# Reading an antibody interface with a GntR family regulator

The starting design is an antibody Fv, with heavy (HC) and light (LC) chains, modelled against a GntR family transcriptional regulator from Amycolatopsis.

Target: MASLNPDDPRAPFLQVAGGLRAAILSGEYAPGAQLPTYQELADSWGVAVNTAKSAVAHLREEGLVVIRHGKGSFVRTQPAEGDSAIRPEASGDERVWQAIAEIRKRLGEIERKLGEN

Starting design: VH: EVQLVESGGGLVQPGGSLRLSCAASGFNIEYREMNWVRQAPGKGLEWVGEIQHEYNNYTTHYAESVKGRFTISRDDSKNSLYLQMNSLKTEDTAVYYCARLLYLLAAKGGPYTGTEPWGQGTTVTVSS VL: DIVMTQTPLSLSVTPGQPASISCKSSQSLQYSKRFTRLNWVLQKPGQSPQRLIYEASKRFSGVPDRFSGSGSGTDFTLKISRVEAEDVGVYYCMQSLKLPTFGQGTKLEIK

The two are predicted to dock like this:
């Protein structure tokens, strides 16, 4: 069950973000998919709505999520939905996704270290 | 094919120890919380504990009946889950399964919820 | 811990007839009106458990339509519209709102 862990000293929003990040990285939330609403996330995790908002905002800052006003929060599309009319070159796409993967890995390490404090 | 395979069960005396393993194939446990569930002979299913993924600090939770005696660990590079059982009691006699019990909320309009199977189980007998 | 209580504990059904299994929880499994942390699992004789239903009413992939789940709050029901020989086994409800707990199981047999 996705829930807060009292033995994890990280702020609740970081724990929610961690679970959502895992879902994005695993592909359970596919590129371009719409995330559950803030209320749905809050209900699922047993947190306040503002905590769910902060978690999603954190993922937006990491470049994993985009917000479309009036429509919700979406997993950032990697290759198919680019802002280009022409599909990006494979090497360019590979660099972006490699960078995203490295960022994700480093953020996980940082959040783990914050929990050790 | 997606599967989970438990091993390491056997006969042990009360007070003894065993270490169970669970090997996953066909999916990557790295992004999943994983669980141990047991079933005593002729009895129902009982949750034993869980371990979270890296992005939630590998934190663990345990059923009260095993807390302090059992330790769950994982090795994501080997796609494997472990259960260290210490100070075993006769009431720990059971078939032990590894499983993913949680599903994530589906993305809105999204197709996927986790459907990973349960493993076949490994038998632990604690008897003098 | 949330206590899960199943009734009946044993059920004998003529093939082709319906079956109904009740599950009650010691506290509400609704966190919101939309989400119910109640699941159903089947263990066939000599086999490992397999998933049937999540969110009280949603079937996992590969589960026949004759299985349906319903209920909310603390009261839940699994129904089999026409029992077949392959449906024999023990049915468990499980809550996943908090640390998971299972009902005692309902053994389904064919007359």

Every structure and binding verdict here comes from computation, not experiment. Numbering is sequential along each chain, and residues without an HC or LC prefix are the target's.

HC Tyr31, HC His53 and HC Tyr55 rest against the helical surface around Ala22. In CDR-H3, HC Leu104 lies against Ala23 and Glu28, while the loop's backbone hydrogen-bonds to Tyr29 and Gln34. HC Arg32 and HC Arg100 form salt bridges with Glu28, and CDR-L1 meets the acidic helix bearing Glu40 and Asp43.

Each mutant is built on and compared with the reference, the best design so far.

## HC Asn57→Trp, HC Leu105→Trp and HC Lys108→Leu

What do these hydrophobic replacements in CDR-H2 and CDR-H3 do?

Prediction: Computed binding goes down sharply. In the reference, HC Asn57 hydrogen-bonds to Asp8, HC Leu105 fits against Pro36, Glu40 and Ser44, and HC Lys108 lies along Gln34 and Thr37. The tryptophans may be too bulky, but the mutant cannot be placed reliably, so the cause is uncertain.

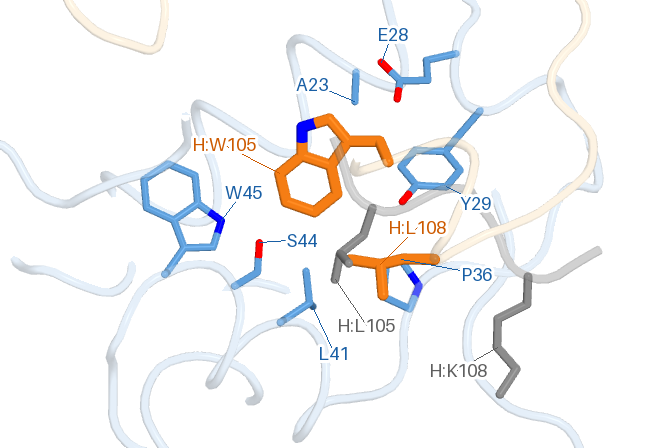
HC Leu105→Trp and HC Lys108→Leu near Tyr29, Pro36 and Ser44, with old side chains gray, new ones orange and target residues blue. Throughout, dashed lines are the polar contacts of just the one model drawn; the description keeps to bonds found in a majority of the models.

## HC Tyr31→Arg and HC Arg100→Gly

What if CDR-H1 gains an arginine and CDR-H3 loses one?

Prediction: The mutant ranks far lower. It has no trustworthy pose. Removing the ring against Ala22, Leu25 and Ser26, or the salt bridge to Glu28, could each contribute.

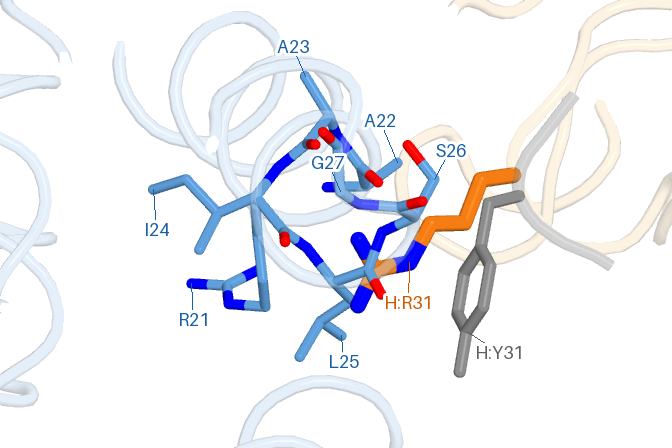
HC Tyr31→Arg, overlaid on the reference pose near Ala22, Leu25 and Ser26.

## HC Gly110→Gln and HC Thr115→Gly

Does it matter where CDR-H3 has glycine?

Prediction: Predicted affinity rises greatly, and this becomes the reference. Neither position holds a steady contact beforehand. Now HC Gln110 grazes Ala30 and Ala33, HC Gly115 stays uninvolved, and HC Arg32 settles against Ser26. These modest contacts hardly explain the gain; altered loop flexibility might.

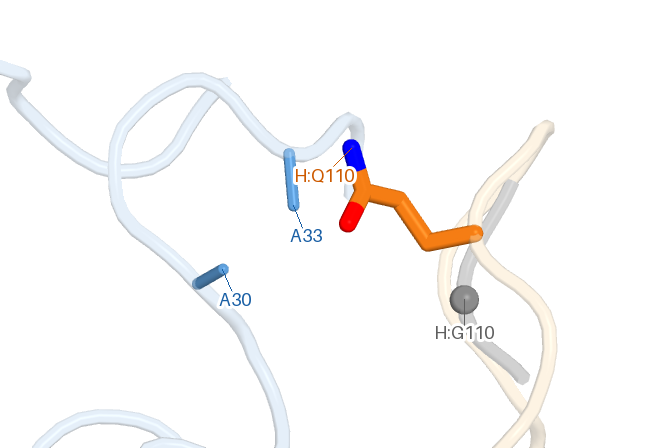
HC Gly110→Gln beside Ala30 and Ala33.

## HC Arg32→Ser, HC Gln52→Phe and LC Ser32→Tyr

How does a shorter CDR-H1 side chain combine with new rings in CDR-H2 and CDR-L1?

Prediction: Computed binding goes down. HC Ser32 loses the hydrogen bond to the Ser26 backbone, HC Phe52 loses that to the Met1 backbone, and LC Tyr32 exchanges a bond to Glu40 for contact with Asp43 and Gly46. The new packing apparently cannot replace these polar interactions.

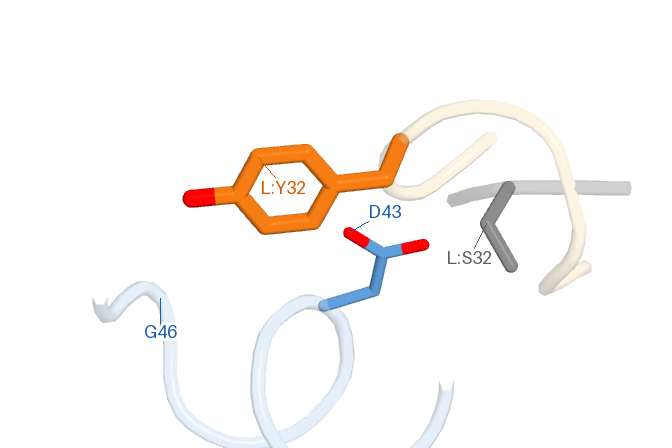
LC Ser32→Tyr near Asp43 and Gly46, with the reference overlaid on the mutant's pose.

## HC Glu54→Asn, HC Tyr58→Phe and HC Gln110→Arg

What follows from making the HC loops more positive?

Prediction: The ranking holds about level, and the reference stays. HC positions 54 and 58 have no lasting target contact in either design, while HC Arg110 leans on Ala33. These sites seem tolerant.

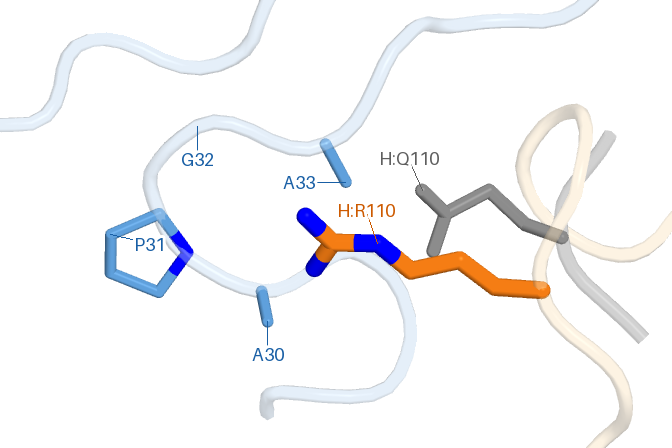
HC Gln110→Arg near Ala30 and Ala33, with the reference overlaid on the mutant's pose.

## HC His53→Gln

What happens when an amide replaces this CDR-H2 ring?

Prediction: Predicted affinity falls steeply. Histidine rests on Ala22, whereas glutamine finds no steady partner. The binder shifts, losing hydrogen bonds to the Ser26 and Met1 backbones. A compact ring against the small alanine probably helps seat the antibody.

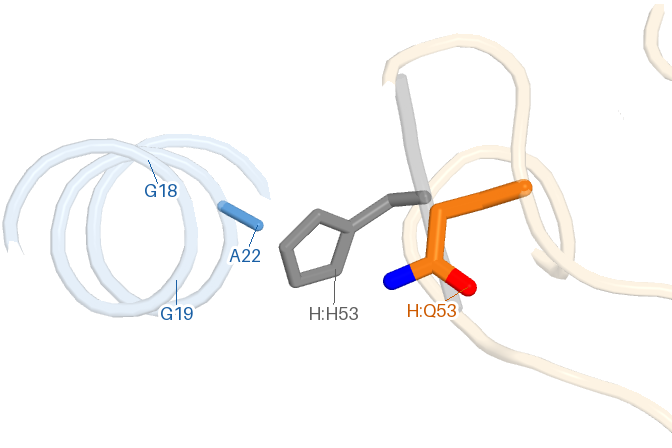
HC His53→Gln beside Gly18, Gly19 and Ala22.

## LC Tyr31→Ile

How does a branched aliphatic residue compare with tyrosine in CDR-L1?

Prediction: The mutant ranks higher and becomes the reference. Isoleucine gives up tyrosine's hydrogen bonds to the backbone of Glu40, Asp43 and Ser44 but still touches Ser44, and HC Asn57 gains contact with Asp8. The smaller side chain may fit this helix more comfortably.

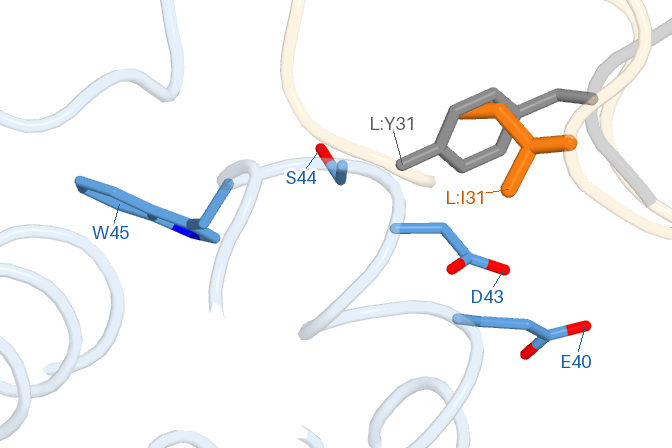
LC Tyr31→Ile beside Glu40, Asp43 and Ser44.

## HC Leu104→Glu and HC Tyr112→Phe

What if CDR-H3 gains an acid and sheds a hydroxyl?

Prediction: Predicted affinity falls. HC Leu104 nestles among Ala23, Glu28 and Tyr29, but glutamate holds none of them, perhaps repelled by Glu28. Either ring at HC position 112 only brushes Glu28, so the leucine's loss is the likelier cause, though it is not isolated.

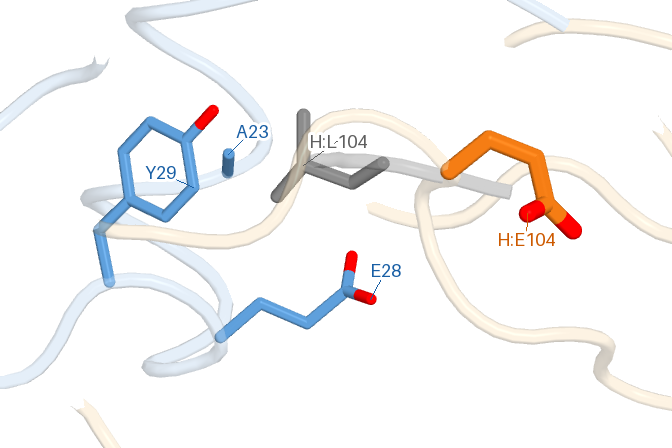
HC Leu104→Glu near Ala23, Glu28 and Tyr29.

## HC Leu102→His

What does a polar ring do at this CDR-H3 position?

Prediction: Computed binding is essentially unchanged, and the edit is not kept. Histidine turns a glancing contact with Glu28 into a hydrogen bond and closer packing, but HC Arg32 loses its salt bridge to that residue. The effects may cancel.

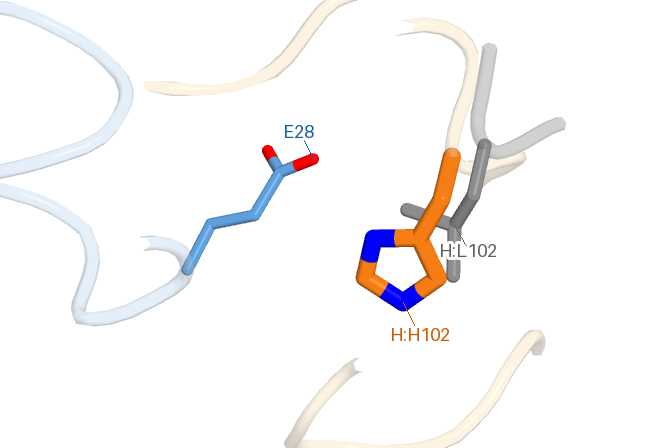
HC Leu102→His beside Glu28.

## HC Leu104→Gly

What comes of removing this CDR-H3 side chain?

Prediction: Computed binding goes far down. Packing against Ala23, Glu28 and Tyr29 disappears, and neither glycine's backbone hydrogen bond to Glu28 nor a regained HC Arg100 salt bridge compensates. Nonpolar bulk appears important here.

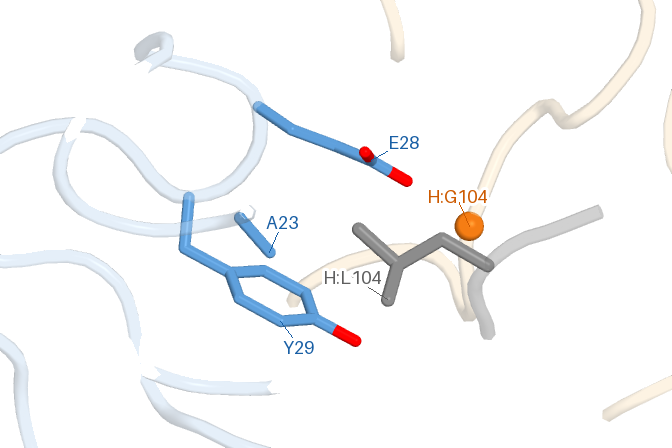
HC Leu104→Gly near Ala23, Glu28 and Tyr29.

## HC Gln52→Glu, HC Leu102→His and HC Ala106→Pro

How does that histidine fare alongside a CDR-H2 acid and a CDR-H3 proline?

Prediction: Computed binding goes up, and all three edits enter the reference. HC Glu52 keeps the hydrogen bond to the Met1 backbone, HC His102 bonds to Glu28, and HC Pro106, like alanine, skims Tyr29 and Pro36. Hydrogen bonds also form from HC Asn56 to Gln15 and HC Thr60 to Asn5. Glutamate may suit the positive amino terminus and proline may stiffen the loop, but neither is tested alone.

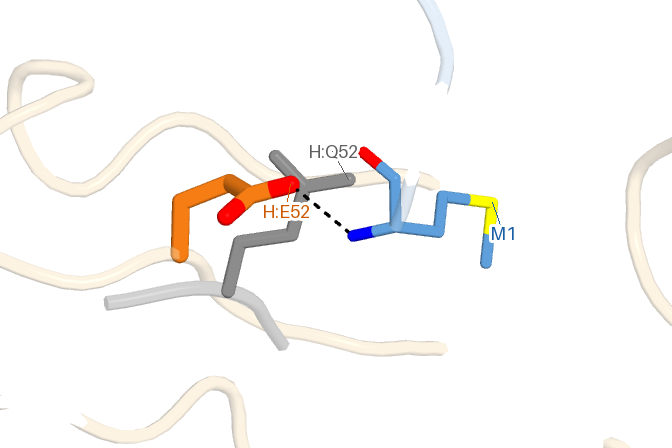
HC Gln52→Glu beside Met1.

## LC Ser32→Gly

How much does this CDR-L1 serine matter?

Prediction: Predicted affinity stays about the same, and serine is retained. Its hydrogen bond to Glu40 gives way to faint contact with Asp43, suggesting that the bond contributes little overall.

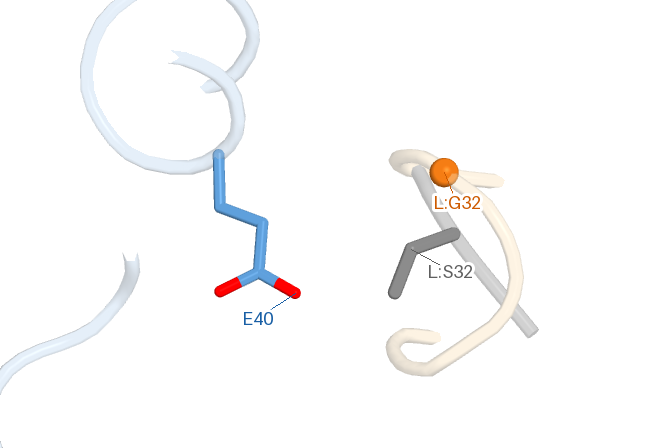
LC Ser32→Gly beside Glu40.

## HC Asn57→Pro, HC Leu104→Asn and LC Ile31→Asn

What if two aliphatic residues turn polar while CDR-H2 gains a proline?

Prediction: This combination ranks much lower. HC Pro57 loses the hydrogen bond to Asp8, and the pose moves. HC Asn104 swaps packing against Ala2 and Trp45 for a bond to Glu28, while LC Asn31 bonds to the Asp43 and Ser44 backbone. Polar contacts may be poor substitutes for nonpolar fit here.

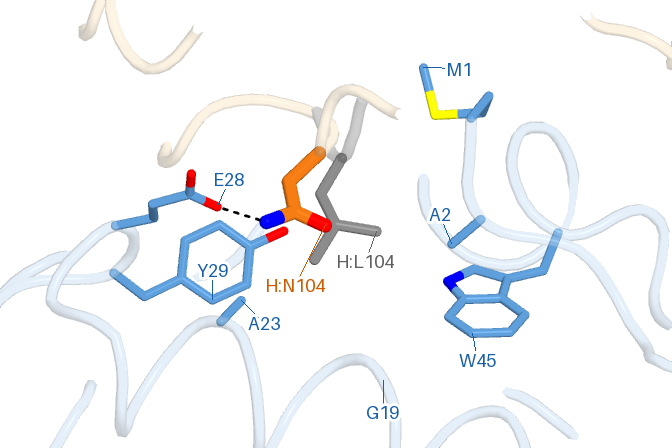
HC Leu104→Asn near Ala2, Glu28 and Trp45.

## LC Ile31→Phe

How does a nonpolar ring fare at this CDR-L1 position?

Prediction: Predicted affinity falls sharply. Isoleucine lies against Glu40, Asp43 and Ser44, whereas phenylalanine meets Trp45 and Gly46. The binder shifts, losing some HC contact with Met1 and Ser26. Since tyrosine also ranks below isoleucine, aromatic bulk probably fits less well.

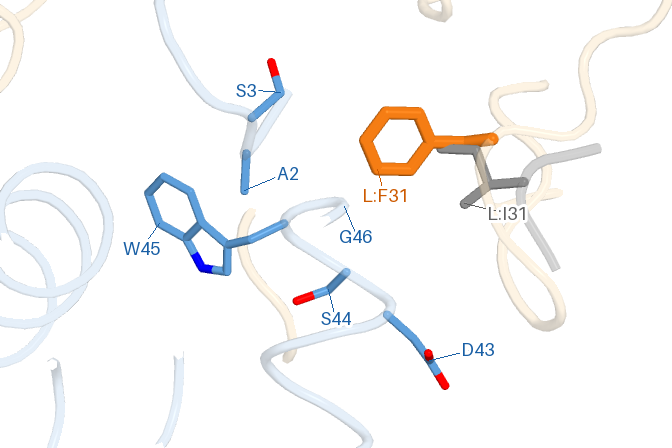
LC Ile31→Phe near Ser44, Trp45 and Gly46, with the reference overlaid on the mutant's pose.

## HC Glu50→Leu, HC Thr59→His and HC Ala107→Ile

What results from removing an acid and enlarging two HC loop residues?

Prediction: The mutant ranks lower. HC Leu50 still touches Met1, HC His59 hydrogen-bonds to Asn5, and HC Ile107 reaches beyond Tyr29 to Ala33 and Pro36. Losses elsewhere may outweigh this: HC Glu52 and HC Thr60 lose their bonds to Met1 and Asn5, and HC Leu104 leaves Trp45.

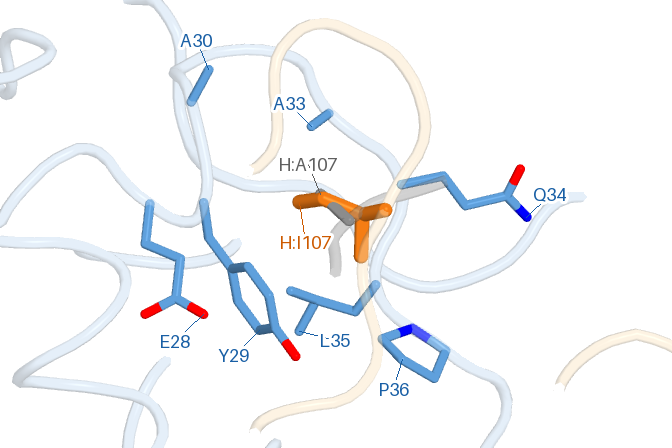
HC Ala107→Ile near Tyr29, Ala33 and Pro36.

## HC Asn57→Glu, HC Tyr103→Ile and HC Ala107→Met

How does a CDR-H2 acid combine with reshaped CDR-H3 side chains?

Prediction: Computed binding goes down a long way. HC Met107 spreads from Tyr29 across the loop to Leu35, and HC Ile103 maintains contact with Met1. HC Glu57, however, loses the hydrogen bond to Asp8 and may repel it. The edits' separate shares are unknown.

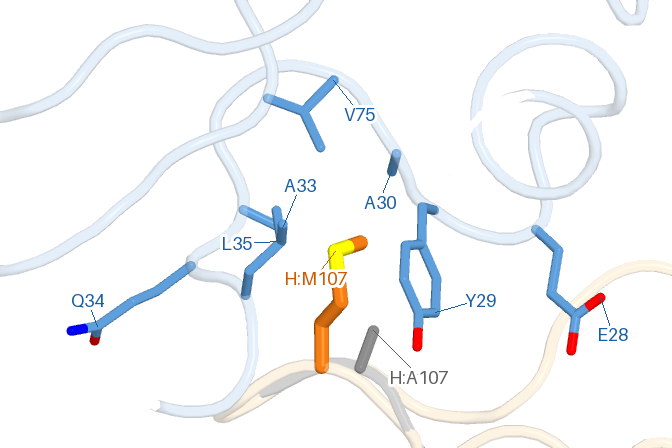
HC Ala107→Met near Tyr29, Ala33 and Leu35.

## What the predictions favor

The best design ranks far above the start and carries HC Gln52→Glu, HC Leu102→His, HC Ala106→Pro, HC Gly110→Gln, HC Thr115→Gly and LC Tyr31→Ile.

Its sequence: VH: EVQLVESGGGLVQPGGSLRLSCAASGFNIEYREMNWVRQAPGKGLEWVGEIEHEYNNYTTHYAESVKGRFTISRDDSKNSLYLQMNSLKTEDTAVYYCARLHYLLPAKGQPYTGGEPWGQGTTVTVSS VL: DIVMTQTPLSLSVTPGQPASISCKSSQSLQISKRFTRLNWVLQKPGQSPQRLIYEASKRFSGVPDRFSGSGSGTDFTLKISRVEAEDVGVYYCMQSLKLPTFGQGTKLEIK

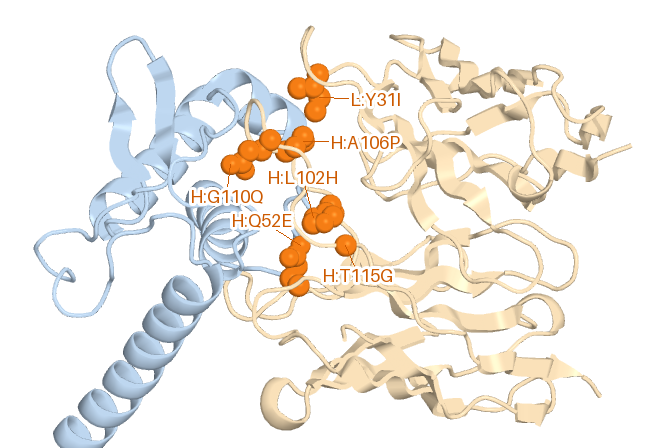
The final complex, with the target pale blue, the binder pale orange and side chains that differ from the start as orange spheres.

Single edits give the clearest guidance. The predictions favor histidine at HC 53 against Ala22, leucine at HC 104 near Ala2 and Trp45, and a branched aliphatic residue at LC 31 against the acidic helix.

Grouped edits support, less directly, HC Tyr31 against Leu25 and Ser26, HC Asn57 bonded to Asp8, and a polar partner for the Met1 backbone at HC 52. They also favor HC Gln110 together with HC Gly115, in a loop whose backbone bonds to Tyr29 and Gln34.

The predictions disfavor glutamine at HC 53, glycine or polar residues at HC 104, and rings at LC 31. Extra local contacts, as with larger residues at HC 107, do not ensure higher predicted affinity, so each edit is best judged across the whole interface.